Side-chain changes in a minibinder against a nuclear transport factor 2 family protein

The target is a nuclear transport factor 2 family protein from Pseudomonadota.

Target sequence: MPMLNGISEGSLVSELAQLSLIKTARQTDANLALVKSTYEGNSSAENAKNLQHALASDARWTEAAGFPYAGTYVGFSAIATKVFARLETEWDNYRVDIEDYVAQGDKVFAFGTYSGTYVKTGKYFSARVAHLWKIHSGKIVSFEQFVDSHTVVNIM

Starting binder sequence: MKKFDDMTDDEKDIFLAAVFAMGKRMRKNPKYRGMSPEEYDKLYDEMMEKYQENGFGFFPDFKF

Folding the sequences together gives this model.
Amino acid sequence: MPMLNGISEGSLVSELAQLSLIKTARQTDANLALVKSTYEGNSSAENAKNLQHALASDARWTEAAGFPYAGTYVGFSAIATKVFARLETEWDNYRVDIEDYVAQGDKVFAFGTYSGTYVKTGKYFSARVAHLWKIHSGKIVSFEQFVDSHTVVNIM
Amino acid sequence: MKKFDDMTDDEKDIFLAAVFAMGKRMRKNPKYRGMSPEEYDKLYDEMMEKYQENGFGFFPDFKF
């Protein structure tokens, strides 16, 4: 077979595969940075603003079954009014402390600990949590919470 | 009612500030403790509707 400008077909295929791997790694790094910005801001308000910018308009947000705000919410305004507003109203010092992240392809997995005090009872909780994020074209398209809901509900 | 995706950047900023400000005010007032999710959503929607009727220019004068 004739050579194309001194490059064999096997060498060209290898170079295209390497470029594809670099592109995938850069996209995964960008996905991870996007997700980190929703946790690592200087305030809850900054984190929520970064989330608002990062969400696809039809993003699906799932709070775990058994959690006080369990359900699937679509779009930022539903998330803000049905979850974030409730957290601001009903809890003192509600926070997530992320221990680490694992990112691969279109997914970012963040895990750590929720803590807070339920205002109605004055009782404190600490519960393990994980969040699964999926990103498409630089936008968050889904979020799912996995959490020790019994520990949370037990102090309400 | 104007959809969130149709809001200007300024209107979105004010919406987000309203969410946090109202939550903080309600948390400090004992009469809002023990609301069912349905009672909470109804009260919150009423407040946000009043806010939107004022053109997102200022918070409504709600007593908590």

All structures and changes in binding described here are computed predictions, not measurements.

The first design changes the binder by D13→S and Y44→H, which I read as a predicted loss for binding. D13, in the first helix, forms a salt bridge with target K49, while Y44, in the second, rests against target T81 and A85. Serine removes the charge and histidine offers less surface; either could matter, and the variant cannot be placed reliably.

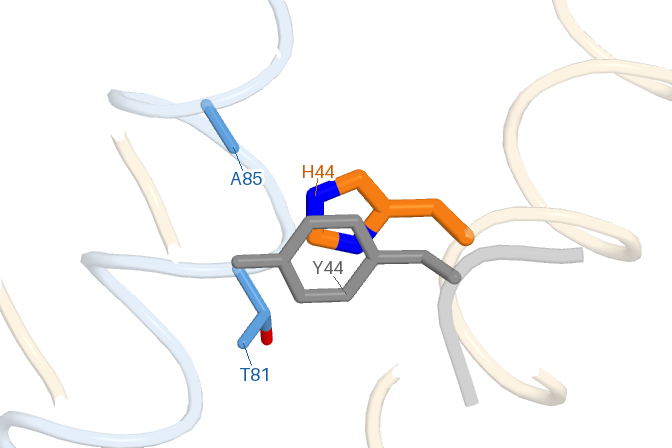
Y44→H beside target T81 and A85, with the old side chain gray, the new one orange and target residues blue. Dashes in these pictures mark polar contacts in a single prediction; the text follows the consensus of the predictions, so the two can differ.

It would seem that D13→E leaves predicted affinity lower. Glutamate keeps the charge that pairs with target K49 but reaches farther. Its placement is uncertain, so the contacts offer no explanation.

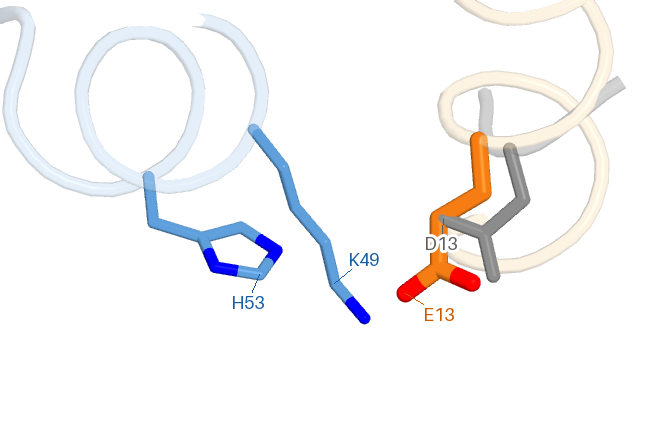
D13→E with target K49 and H53.

With L16→F, predicted association is strongly disfavored relative to the current lead, still the starting binder. L16, in the first helix, nestles among target A48, K49 and F76. A rigid ring may not fit there, although no dependable complex emerges to show this.

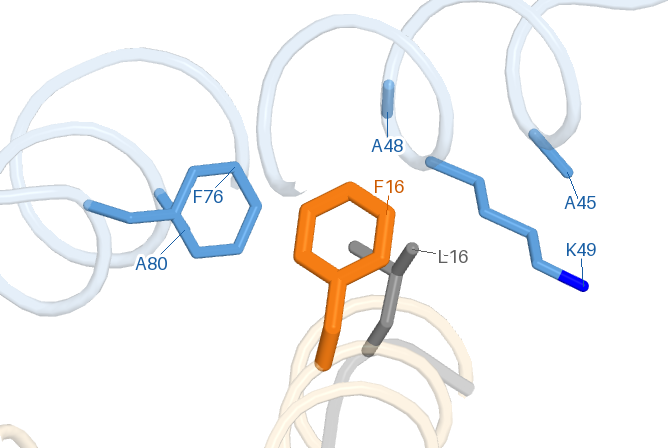
L16→F with target A45, A48, K49, F76 and A80.

Against the current lead, F4→W with F20→M is predicted to be much weaker. The binder's loop residue F4 touches target Q52, F76 and S77, and its helical F20 covers target S44, A45, A48 and E88. One ring grows and the other becomes a flexible chain, but the unresolved complex cannot separate their effects.

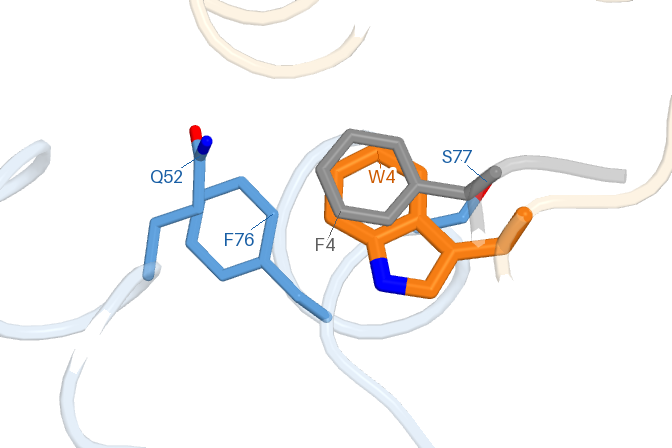
F4→W with target Q52, F76 and S77.

I take F15→L with Y40→R to be a large predicted loss. In the first helix, F15 touches target S77. In the second, Y40 lies against target R86 and hydrogen-bonds to T89 and the A85 backbone. Both rings disappear, and the new arginine might repel target R86, though the binding geometry is unclear.

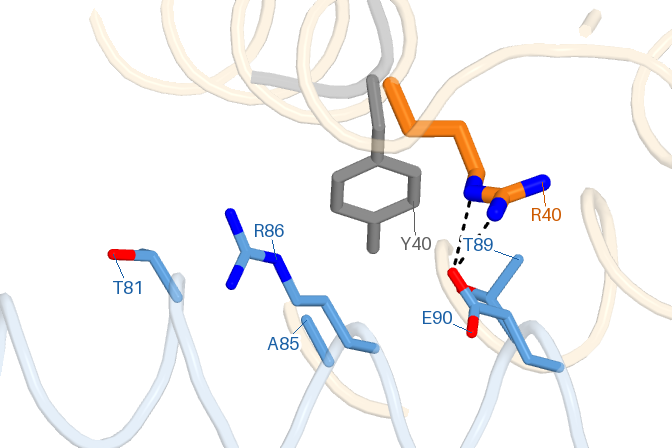
Y40→R with target T81, A85, R86, T89 and E90.

Together, F4→L, D5→E and D41→E appear to leave predicted affinity far lower. The binder's loop loses its ring beside target F76, its neighbor D5 only grazes target S57, and the second-helix acid paired with target K82 lengthens. With no trustworthy placement, the cause remains open.

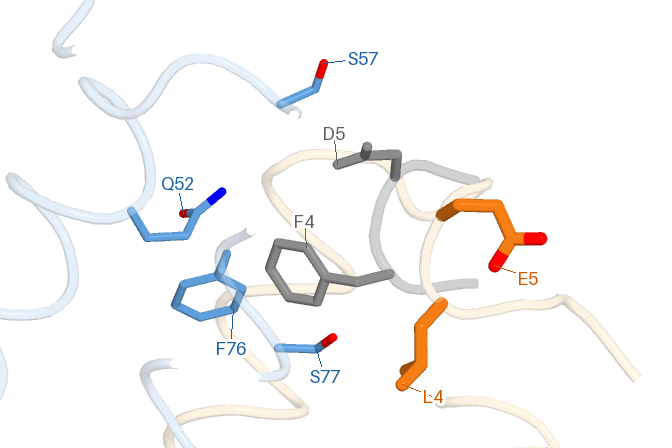
F4→L and D5→E with target Q52, S57, F76 and S77.

For the binder carrying K12→E, R27→A and D41→F, predicted association is heavily disfavored. K12, in the first helix, touches target Q52; R27, farther along, pairs with target E88 and D92; and D41 pairs with target K82. Removing these salt bridges plausibly contributes, but the model cannot position the variant with confidence.

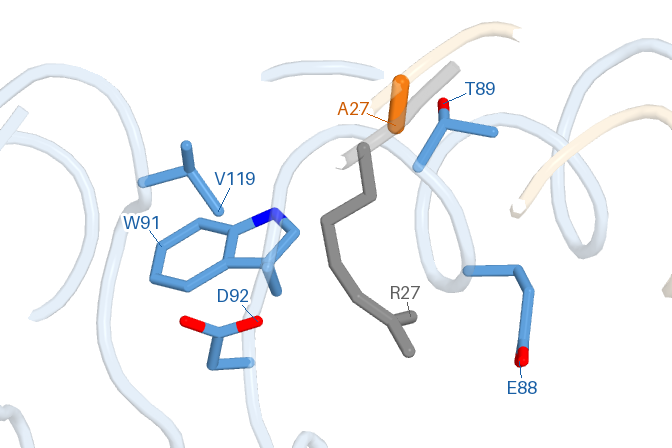
R27→A with target E88, T89, W91, D92 and V119.

Compared with the current lead, D13→E, L16→I and F20→L give much weaker predicted binding and an ill-defined complex. The first change is already unfavorable alone on this background. The others preserve hydrophobicity but alter shape around target A48, suggesting that greasiness alone may not suffice.

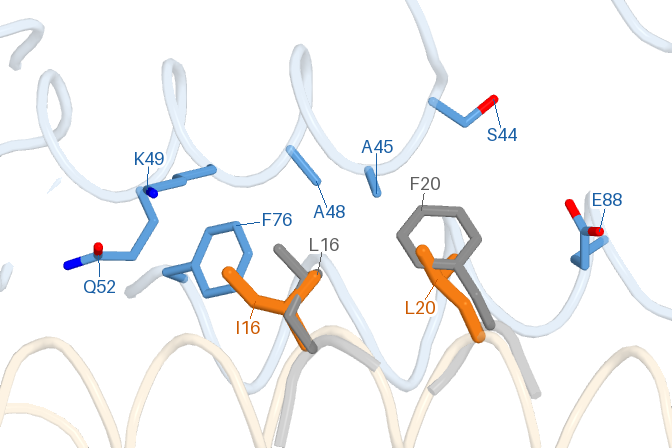
L16→I and F20→L with target S44, A45, A48, K49, Q52, F76 and E88.

As I see it, F4→Y is a predicted gain for binding. The ring still meets target F76 and S77, and its contact with target Q52 becomes a hydrogen bond. Q52 also gains a backbone hydrogen bond from binder K12 and contact with binder L16. Tyrosine probably suits this site by offering a hydroxyl while preserving the ring's shape. This design becomes the current lead.

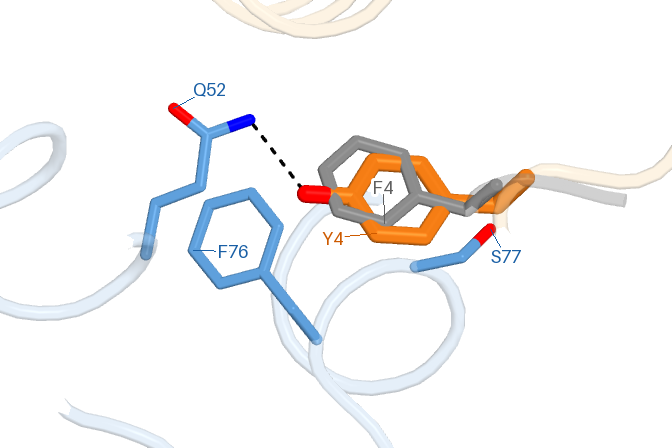
F4→Y with target Q52, F76 and S77.

It would seem that K12→Q leaves predicted affinity far lower. The hydrogen bond between K12 and target Q52 involves the backbone, which glutamine retains, so that contact does not explain the result. No reliable arrangement is found.

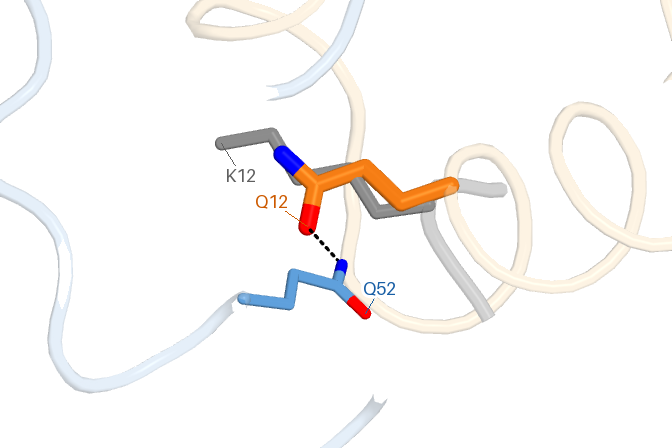
K12→Q with target Q52.

With R27→E and R33→Y, association is expected to be strongly disfavored. Binder R27 pairs with target E88 and D92 and hydrogen-bonds to the E88 and W91 backbones, while binder R33, in a loop, touches target V119. An acid at 27 would probably be repelled, but the placement is doubtful and the tyrosine may also contribute.

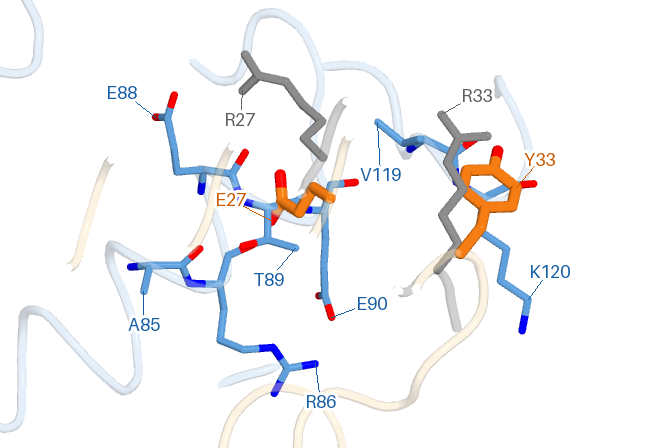
R27→E and R33→Y, laid onto the earlier design's pose, with target A85, R86, E88, T89, E90, V119 and K120.

Set against the current lead, L16→Q, K24→F and M35→F are predicted to bind much more weakly, in no settled orientation. Binder K24 only brushes target E88, and the loop residue M35 skims target R86 and E90. L16 is more deeply engaged, so a polar amide beside target A48 and F76 is a plausible, unproven cause.

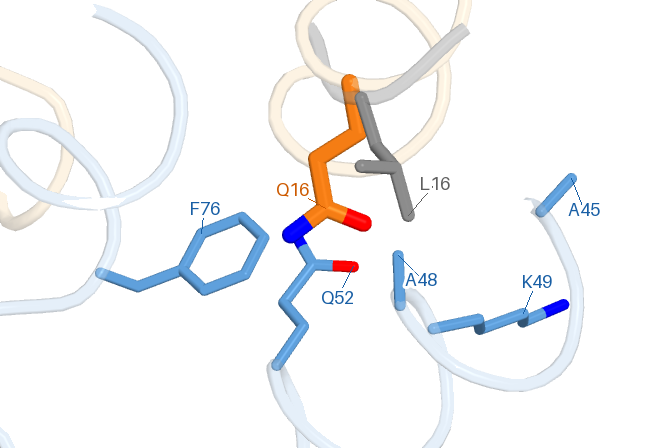
L16→Q, laid onto the earlier design's pose, with target A45, A48, K49, Q52 and F76.

I read G23→A, R33→E and Y44→K as a large predicted loss. G23, in the first helix, sits near target A85, E88 and T89, where even a methyl group might crowd. The other changes reverse a charge beside target V119 and add one beside target T81. The uncertain structure does not distinguish these possibilities.

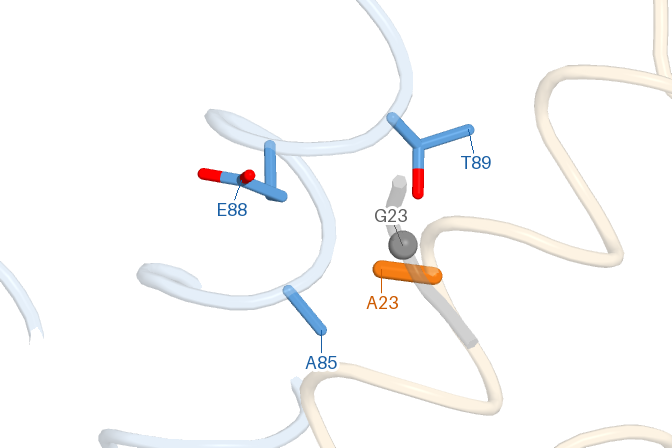
G23→A with target A85, E88 and T89.

The pair F15→W and K63→R appears to leave predicted affinity higher. Tryptophan keeps the contacts F15 now makes with target F76, S77 and T81 and extends to A80, although binder L16 loses touch with target Q52. Position 63, in the binder's tail, has no persistent target contact before or after. The broader ring is thus the likelier cause, though it is not tested alone. Both changes enter the current lead.

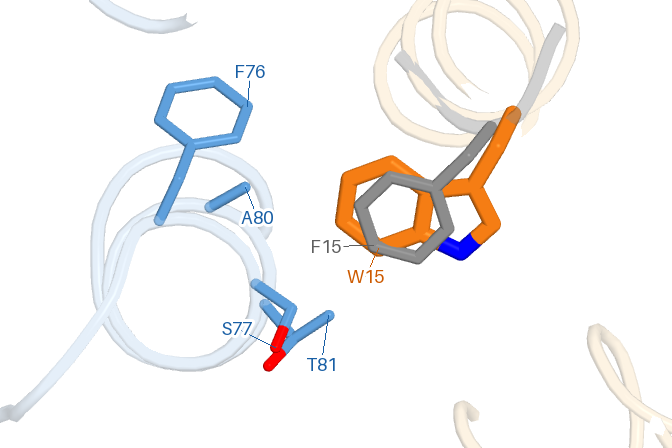
F15→W with target F76, S77, A80 and T81.

For the binder now carrying D13→E, predicted association is on par with the current lead. Glutamate keeps the salt bridge and adds packing against target K49, while binder L16 and K24 pick up target Q52 and E88, respectively. These contacts bring no clear benefit, and D13 stays. Since the same change is unfavorable in the starting binder, its effect seems to depend on the surrounding sequence.

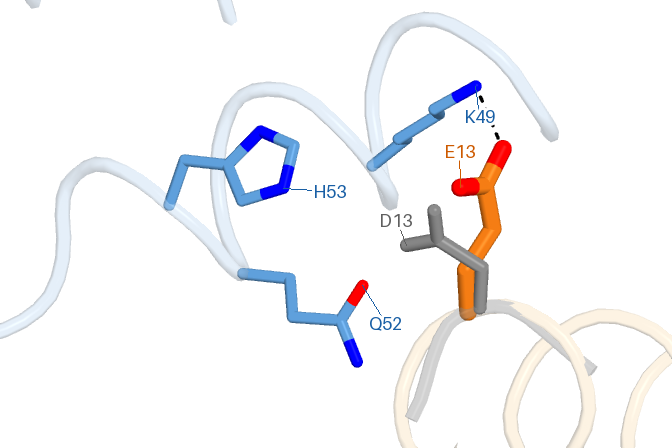
D13→E with target K49, Q52 and H53.

Relative to the current lead, Y4→H with W15→T is much weaker in the prediction. Both binder positions meet target F76 and S77, and both side chains shrink. Lost coverage of this patch, and perhaps of the hydrogen bond to target Q52, could explain why no convincing complex forms.

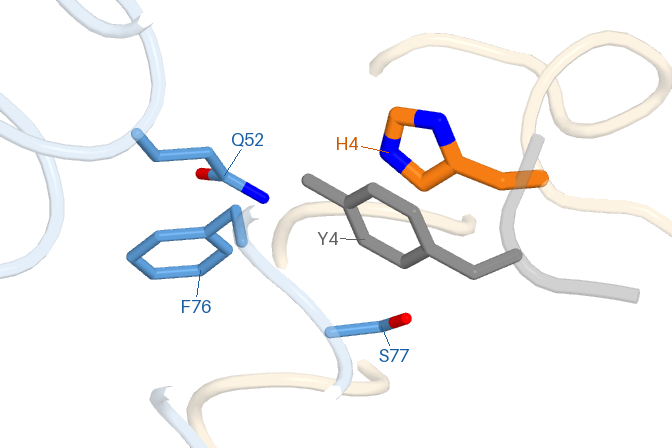
Y4→H, laid onto the earlier design's pose, with target Q52, F76 and S77.

To my reading, K12→I with F20→M is a large predicted loss. Binder K12 has its backbone bond to target Q52, and F20 lies against target A48 and E88. Each position also changes in earlier unfavorable designs, and without a credible placement neither can be singled out.

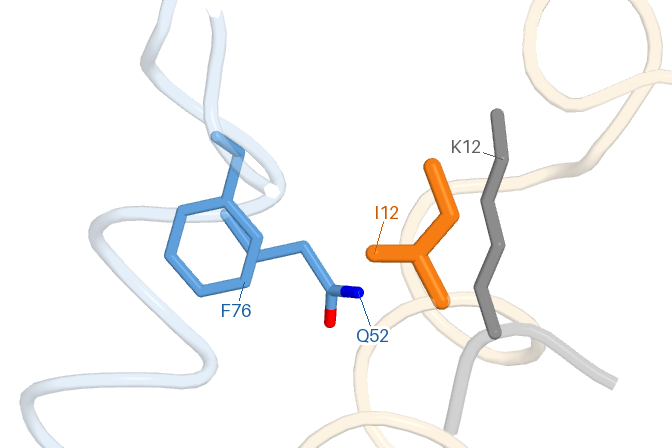
K12→I, laid onto the earlier design's pose, with target Q52 and F76.

It would seem that D5→N, R27→K and Y44→L leave predicted affinity higher. Lysine keeps the salt bridge to target D92, the bonds to the E88 and W91 backbones and contact with T89 and V119, but gives up the E88 salt bridge. Leucine retains target T81 and releases A85, while position 5 has no lasting contact either way. Elsewhere, binder D13 gains packing against target K49 and hydrogen bonds to Q52 and H53, while binder K12, V19 and M26 lose contacts with target Q52, A85 and T89, respectively. The binder may settle slightly differently, but no single change can be credited. All three are kept.

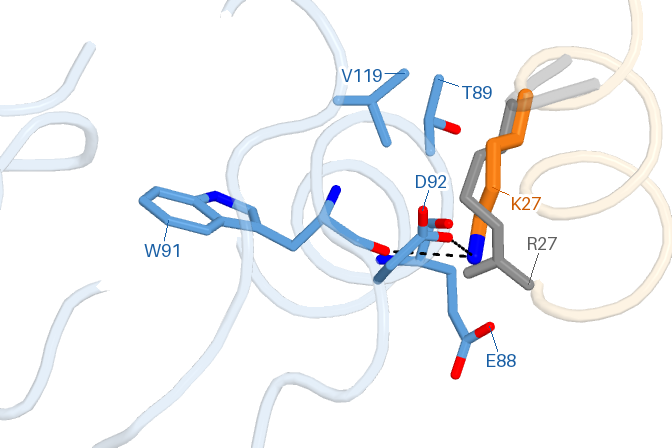
R27→K with target E88, T89, W91, D92 and V119.

This design is the best overall, combining F4→Y, D5→N, F15→W, R27→K, Y44→L and K63→R. It is predicted to bind far better than the starting binder, with a confidently modelled interface.

Final binder sequence: MKKYNDMTDDEKDIWLAAVFAMGKRMKKNPKYRGMSPEEYDKLLDEMMEKYQENGFGFFPDFRF

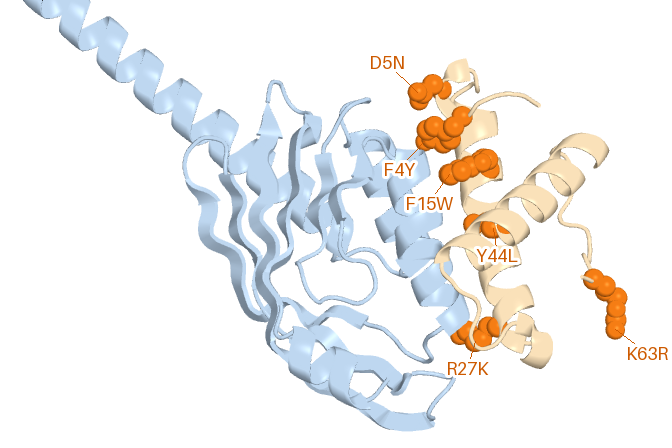
The final complex, with the target pale blue, the binder pale orange and side chains that differ from the start as orange spheres.

The predictions favor aromatic coverage around target F76 and S77: tyrosine at binder position 4, which also hydrogen-bonds to target Q52, and probably tryptophan at 15. Beside them, they favor leucine at 16 and phenylalanine at 20 against target A48. Complementary charges accompany this packing, with an acid at 13 for target K49, aspartate at 41 for target K82, and a basic residue at 27 for target D92 and the nearby backbone. The favored binder also keeps K12, G23, R33 and Y40, the last bonding to target A85 and T89, and accepts leucine at 44.

The predictions argue most directly against phenylalanine at 16 and glutamine at 12, each unfavorable alone. Less certainly, because the changes come in groups, they discourage shrinking the rings at 4, 15 and 20, removing or reversing the charge at 27, enlarging G23 and placing a positive charge at 40 or 44.